# Side-chain replacements in a minibinder against an archaeal non-canonical purine NTP pyrophosphatase

The target is a non-canonical purine NTP pyrophosphatase from Archaea.

Target sequence: MKVWFLTGNEGKVREAKKIFNQYNFQLEQMNLDYIEPQVDSIEEVAKEKMKQAIPCLPGGSDALFVEDAGLFVDALNDFPGVYSSYVLRTIGCQGIIRLLQHLRSEDLNADSRLRKARFEAVSGVYFQGKMEFFNGTCLGKISHKEFGENGFGFDPIFVPSDLDIDGNPAKSGDIGVISTHGETFGQISSDAKEKYSHRAKAVNKAISWLENQREHHK

Starting binder sequence: MDWRRVARGLIRRYGDDADKLKRHFRDAESMLADAKASGRLSQAQADEIMRAFDDEYKAAIRDLEDRR

Backbone model:
């Protein structure tokens, strides 16, 4: 089954393709002159992407995939959030670092609490008149400097929280069996990032829905 | 874009000391200067963001100084 992904972001395509290929879906990039809406949430952005992409779907047996994602920094009232792409292009990772430079503590737990952040993604899928939207979240914190050249976007300033064996955020006092040991998404491999990724979590839910639709059409 | 909401978030984290708020406002100016120098922001964009920060920080500083 061919799946069309409306995006101009090659990092998103690369990450989504790895997951879709494991389930025998052919992910193809759809590049349209998408009109970006002025809305308050990444979910509303994803819904608007879907609305604009549906008329352009090449075949009735093909599926459509859309996504929006953002970095949400607690100290900045969830900024940049839905504006993450604009903020990246304007003030960048360094701008976020500077806005937070006085939020620090010698106590590592307090330091982490002051710099709490999360990535969120919303994935939408459409097949033959039906659609659903799914979210994925990666908890973490903003590092004190940019580190690493891997990934994309705000990856050089985001340190994900440790995970337990099941891939859930590790509880305080527990050792996280999956840990970057304080490294950012910019410092780790794409395979390692996938274990934490908000995008991977949302994509996997979307693929599960799409597989159920393919099973019912056999 | 709601840069006023960003400024209010920062003020809430630091907002018990007028001298601290003045220092943090200068950090925002430095951030915008760097973004302009890198070509990421136009003068008009930087002015808009700076106006939002100026409005929020001056109000908060005035409130703290009035409470002394």
């Amino acid at each position: 089954m061919k799946v069309w992904f409306l995006t101009g972001n090659e990092g998103k395509v690369r990450e989504a393709k790895k997951i879709f290929n494991q389930y025998n879906f052919q992910l193809e990039q759809m590049n349209l002159d998408y009109i970006e809406p002025q809305v308050d949430s990444i979910e509303e952005v994803a819904k608007e992407k879907m609305k604009q992409a549906i008329p352009c779907l090449p075949g009735g047996s093909d599926a459509l995939f859309v996504e929006d994602a953002g970095l949400f920094v607690d100290a900045l009232n969830d900024f940049p959030g839905v504006y993450s792409s604009y903020v990246l292009r304007t003030i960048g990772c360094q701008g976020i670092i500077r806005l937070l430079q006085h939020l620090r503590s010698e106590d590592l737990n307090a330091d982490s609490r002051l710099r709490k952040a999360r990535f969120e993604a919303v994935s939408g899928v459409y097949f033959q008149g039906k659609m659903e939207f799914f979210n994925g979240t990666c908890l973490g914190k903003i590092s004190h400097k940019e580190f690493g050249e891997n990934g994309f976007g705000f990856d050089p300033i985001f340190v994900p929280s440790d995970l337990d064996i099941d891939g859930n955020p590790a509880k305080s006092g527990d050792i996280g069996v999956i840990s970057t040991h304080g490294e950012t998404f910019g410092q780790i491999s794409s395979d390692a990032k996938e274990k934490y990724s908000h995008r991977a979590k949302a994509v996997n839910k979307a693929i599960s829905w799409l597989e159920n639709q393919r099973e019912h059409h056999k | 874009m709601d840069w006023r909401r960003v400024a209010r978030g920062l003020i809430r984290r630091y907002g018990d000391d007028a001298d601290k708020l003045k220092r943090h406002f200068r950090d925002a100016e430095s951030m915008l200067a760097d973004a302009k120098a890198s070509g990421r922001l136009s003068q008009a964009q930087a002015d808009e963001i700076m106006r939002a920060f100026d409005d929020e920080y001056k109000a908060a500083i005035r409130d703290l100084e009035d409470r002394r």

All structures are computed rather than measured, as is every judgement that a replacement strengthens, weakens or maintains binding.

## Leucine 41 to alanine

Changing binder leucine 41 to alanine is disfavored by the calculation. This loop leucine rests against target Thr90, which alanine only grazes, and binder Arg5 also loses its contacts with target Asn77. A methyl group is probably too short to cover the threonine.

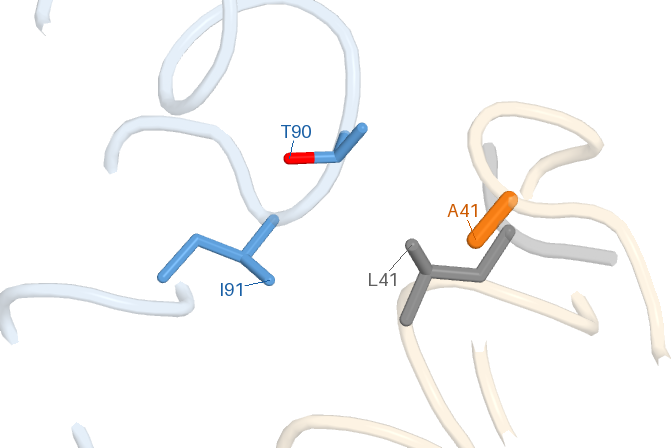
Leucine 41 to alanine near target Thr90 and Ile91, with the old side chain gray, the new one orange and target residues blue. Each close-up shows one of several predicted models, with close polar atoms joined by dashes; the text goes by what most predictions agree on, which may be fewer bonds.

## Aspartate 34 to glutamate

With aspartate 34 to glutamate, in the binder's second helix, the modelled interface is essentially unchanged. Aspartate forms a salt bridge with target Arg98, whereas the longer glutamate finds no lasting partner, suggesting that this bridge is dispensable here. The parent sequence is retained.

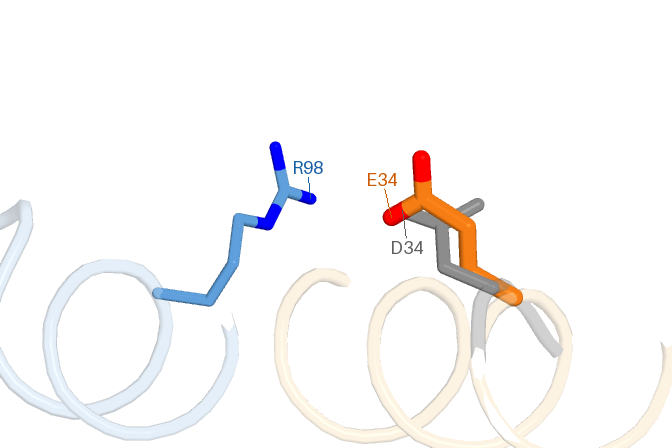
Aspartate 34 to glutamate, shown with target Arg98.

## Histidine 24 to phenylalanine

The modelled interface improves when histidine 24, in the second helix, is changed to phenylalanine. Histidine lies against target His102, while phenylalanine packs against target Leu99, a plausible match for its nonpolar ring.

The binder also shifts. Its Trp3 gains packing and a hydrogen bond with target Tyr86, and its Arg5 exchanges target Asn77 for a salt bridge with Asp40, while its Met1 leaves target Phe79. The benefit may therefore extend beyond the ring itself. This mutant becomes the parent sequence.

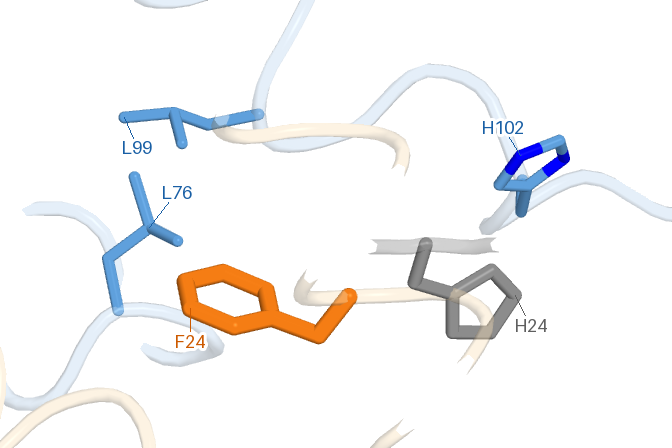
Histidine 24 to phenylalanine, shown with target Leu76, Leu99 and His102.

## Methionine 50 to glutamine

Methionine 50 to glutamine, in the binder's third helix, is favored by the calculation and is carried forward. Neither residue makes sustained contact with the target, so the effect is presumably indirect.

Binder Met1 regains target Phe79, Trp3 packs against target Ile91, and Tyr14 gains a hydrogen bond to target His102. Meanwhile, binder Trp3 and Asp27 lose hydrogen bonds to target Tyr86 and Gln101, respectively, and binder Arg40 stops packing against Ile91.

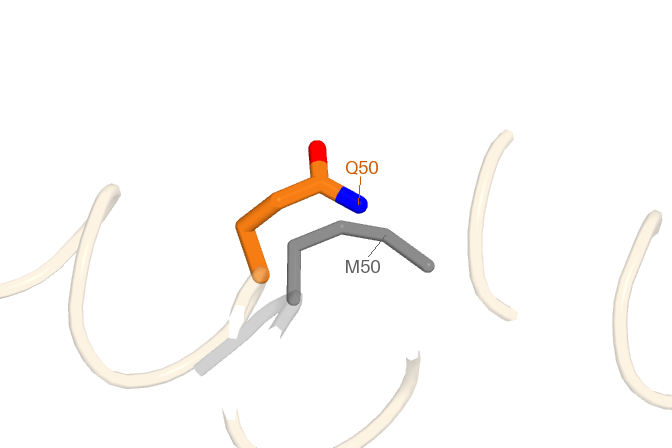
Methionine 50 to glutamine, with no target residue near enough to draw.

## Phenylalanine 25 to glutamine

On changing phenylalanine 25 to glutamine, the modelled interface deteriorates. Neither side chain at this second-helix position engages the target, and the restored hydrogen bond from binder Trp3 to target Tyr86 does not explain the decline. The phenylalanine, which is retained, may support the binder's own fold.

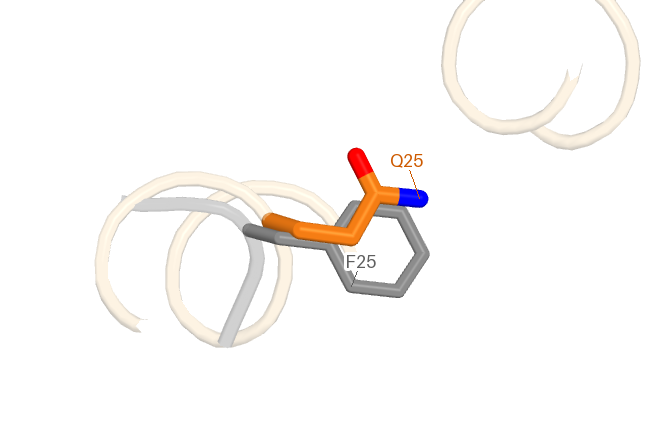
Phenylalanine 25 to glutamine, with no target residue within drawing range.

## Methionine 31 to tyrosine

Methionine 31 to tyrosine is strongly disfavored by the calculation. From the binder's second helix, methionine packs against target Ile91, Gly95 and Leu99, whereas the mutant cannot be placed reliably on the target. A flexible, nonpolar chain probably fits this surface more readily than a rigid phenol ring.

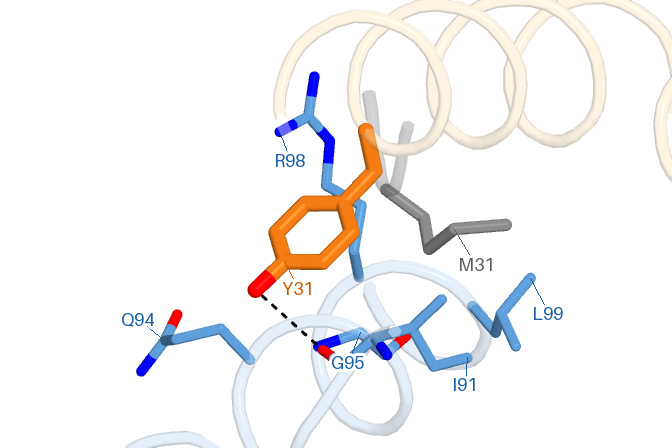
Methionine 31 to tyrosine, shown with target Ile91, Gln94, Gly95, Arg98 and Leu99.

## Arginine 5 to methionine

The calculation is indifferent to arginine 5 to methionine, in the binder's first helix. Arginine has no persistent target contact in the current parent sequence, and methionine makes none either, so removing the charge appears to cost little. The replacement is not adopted.

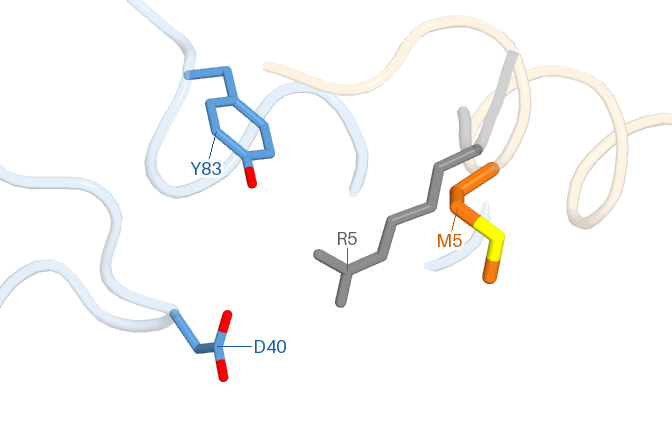
Arginine 5 to methionine, shown with target Asp40 and Tyr83.

## Leucine 41 to lysine

The modelled interface deteriorates sharply with leucine 41 to lysine. Lysine keeps the loop's packing against target Thr90 and adds a hydrogen bond to its backbone. Elsewhere, binder Trp3 gains target Val87, but binder Met1 loses target Phe79 and Val87, and binder Phe24 loses target His102.

Taken with the alanine mutant, this suggests that a sizeable nonpolar side chain helps seat the binder, a role for which an added hydrogen bond does not compensate.

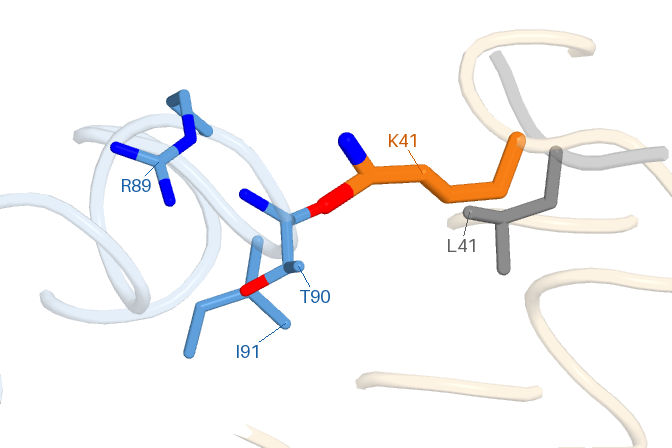
Leucine 41 to lysine near target Arg89, Thr90 and Ile91, with the old binder superimposed on the new pose.

## Aspartate 27 to serine

Aspartate 27 to serine, in the second helix, is favored by the calculation. Serine preserves the packing against target Leu99, Gln101 and His102 and a hydrogen bond to His102, although the bond to that residue's backbone disappears. One turn along the helix, binder Ser30 gains a hydrogen bond to target Gln101.

A small, neutral hydroxyl may be easier to accommodate beside a leucine than a carboxylate, which is costly to strip of water. Ser27 joins Phe24 and Gln50 in the parent sequence.

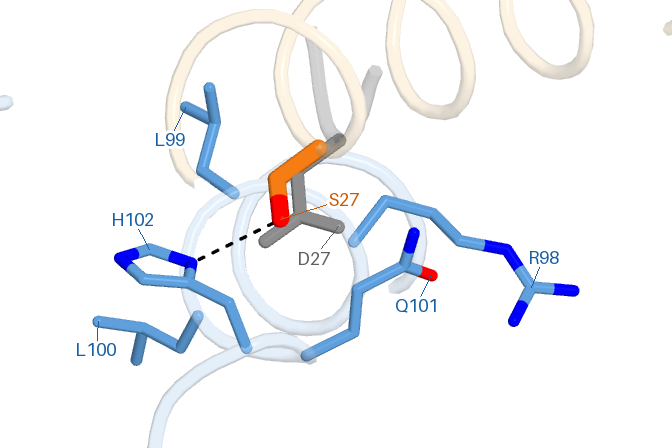
Aspartate 27 to serine, shown with target Arg98 through His102.

## Methionine 31 to phenylalanine

Changing methionine 31 to phenylalanine makes the modelled interface deteriorate markedly. The ring keeps methionine's contacts with target Ile91, Gly95 and Leu99 and also reaches Arg98, so the contacts alone do not explain the result. Since tyrosine is also disfavored, ring shape is a likelier difficulty than the tyrosine hydroxyl alone.

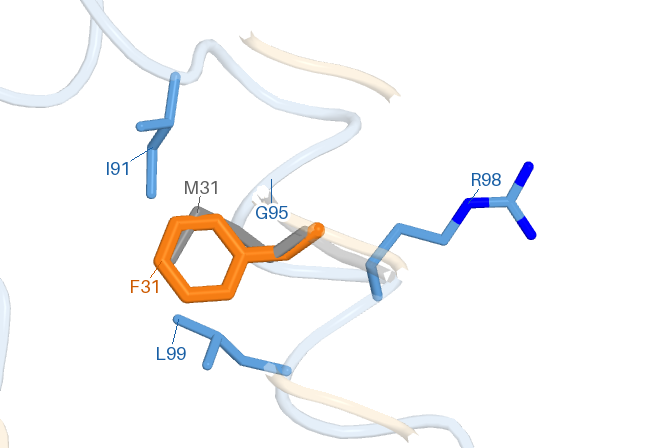
Methionine 31 to phenylalanine, shown with target Ile91, Gly95, Arg98 and Leu99.

## Aspartate 34 to proline

The calculation heavily disfavors aspartate 34 to proline. Aspartate lies against target Gln94 and Arg98 and forms a salt bridge with the latter, while proline merely brushes Arg98. Binder Met31 gains target Arg98 but loses Gly95, and binder Ala35 separates from target Ile91.

Because glutamate gave up the salt bridge without penalty in an earlier parent sequence, the more likely cause is distortion of the second helix by proline, which lacks a backbone amide hydrogen.

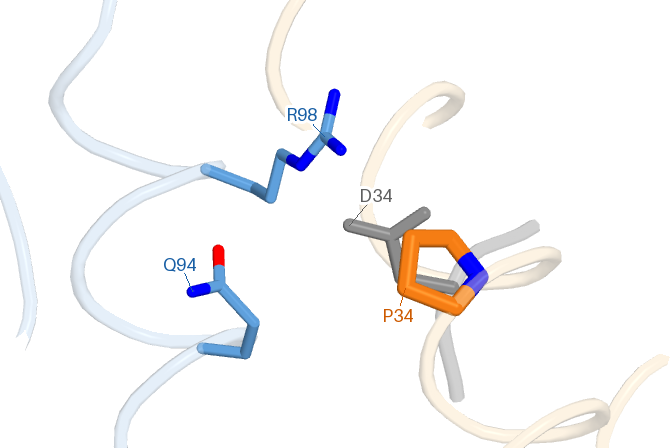
Aspartate 34 to proline, shown with target Gln94 and Arg98.

## Arginine 5 to methionine in the Ser27 background

Repeated with Ser27 present, arginine 5 to methionine again leaves the modelled interface about as it was. Arginine has only a marginal contact with target Asp40, and methionine has no stable partner, so there seems little to lose. Arg5 remains.

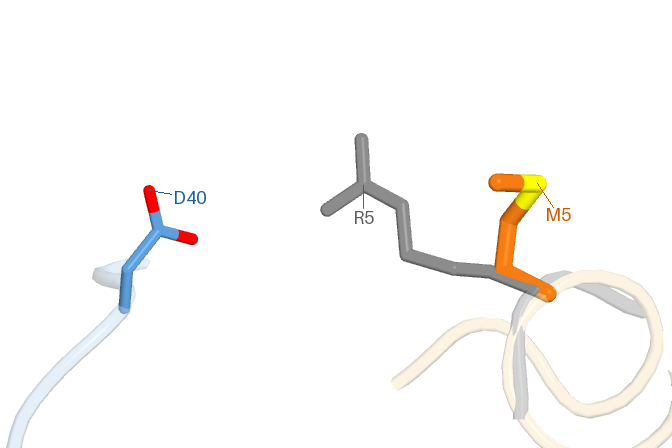
Arginine 5 to methionine, shown with target Asp40.

## Arginine 13 to aspartate

Arginine 13 to aspartate, in the binder's first helix, is neutral in the calculation and is not retained. Arginine hydrogen-bonds to the backbone of target Asp74 and Ala75 and packs against Ala75, whereas aspartate only skims Ala75 and Asn77. Binder Ser30 gains a hydrogen bond to target Arg98. Tolerance of a charge reversal suggests that the arginine's bonds contribute little overall.

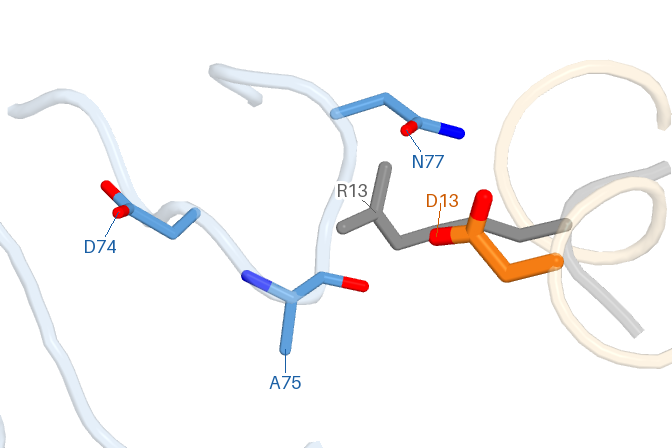
Arginine 13 to aspartate, shown with target Asp74, Ala75 and Asn77.

## Arginine 26 to glutamine

No appreciable change in predicted binding follows arginine 26 to glutamine, in the second helix. Both residues make only glancing contact with target Gln101, consistent with a peripheral position. Binder Arg23 gains packing against target His102 and a hydrogen bond to its backbone, without evident benefit. The parent sequence stands.

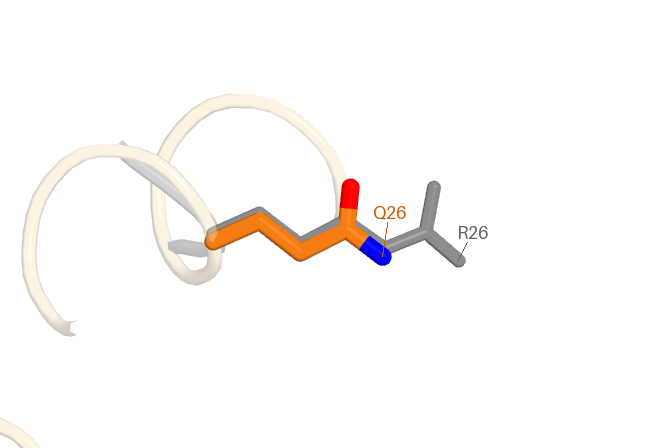
Arginine 26 to glutamine, with no target residue close enough to show.

## Methionine 31 to glutamate

With methionine 31 to glutamate, the modelled interface deteriorates severely. Methionine's packing against target Ile91, Gly95 and Leu99 gives way to an uncertain binding pose. Glutamate is flexible but brings a charge to a nonpolar patch, so the replacements at this position together suggest that both shape and hydrophobicity matter.

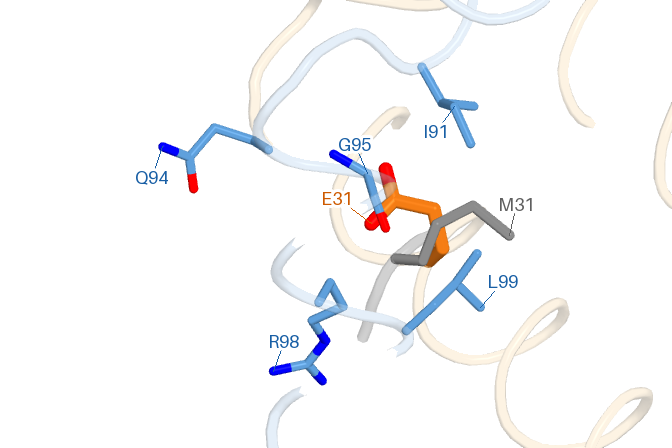
Methionine 31 to glutamate, shown with target Ile91, Gln94, Gly95, Arg98 and Leu99.

## Arginine 13 to lysine

Arginine 13 to lysine is neither favored nor disfavored by the calculation, and arginine is kept. Lysine still packs against target Ala75 but lacks the hydrogen bonds to the Asp74 and Ala75 backbone, while the backbone of binder Gly9 gains one to target Asn77. As with aspartate, the position appears permissive.

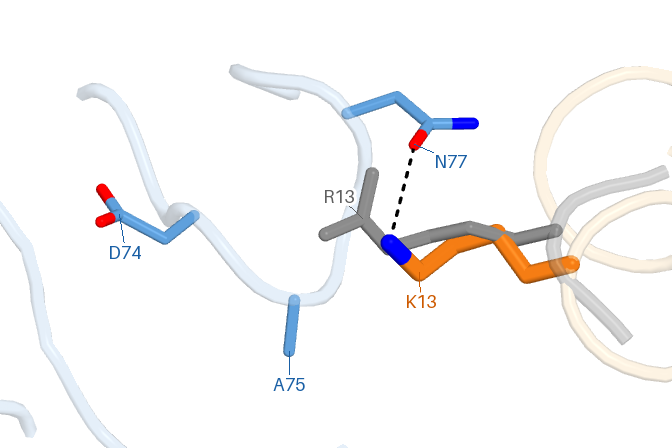
Arginine 13 to lysine, shown with target Asp74, Ala75 and Asn77.

## The resulting design

The best design combines histidine 24 to phenylalanine, methionine 50 to glutamine and aspartate 27 to serine. The calculation favors it over the starting binder by a wide margin, and its interface is predicted with confidence.

Final binder sequence: MDWRRVARGLIRRYGDDADKLKRFFRSAESMLADAKASGRLSQAQADEIQRAFDDEYKAAIRDLEDRR

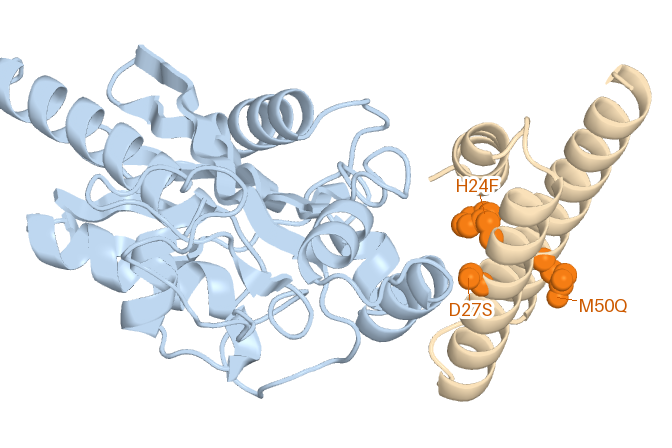
The complete final complex, with the target pale blue, the binder pale orange and the side chains that differ from the start as orange spheres.

## What the predictions favor against this target

The predictions favor nonpolar coverage of the target's helical surface: a slender, flexible methionine at binder position 31 against target Ile91, Gly95 and Leu99, phenylalanine at 24 against Leu99 and His102, and leucine at 41 against Thr90. Beside target Gln101 and His102, a small, neutral hydrogen-bonding residue is preferred at binder position 27. Away from the target, glutamine is favored at 50 and phenylalanine at 25.

Binder Met1, Trp3, Val6 and Leu10 extend the modelled interface over target Leu76, Phe79, Tyr83, Tyr86 and Val87, although they are not varied here. Binder positions 5, 13 and 26 tolerate the replacements tried, and position 34 accepts either acidic residue.

The predictions argue against aromatic rings or glutamate at binder position 31, alanine or lysine at 41, glutamine at 25 and proline at 34. They also show that gaining a contact or hydrogen bond does not by itself improve a design.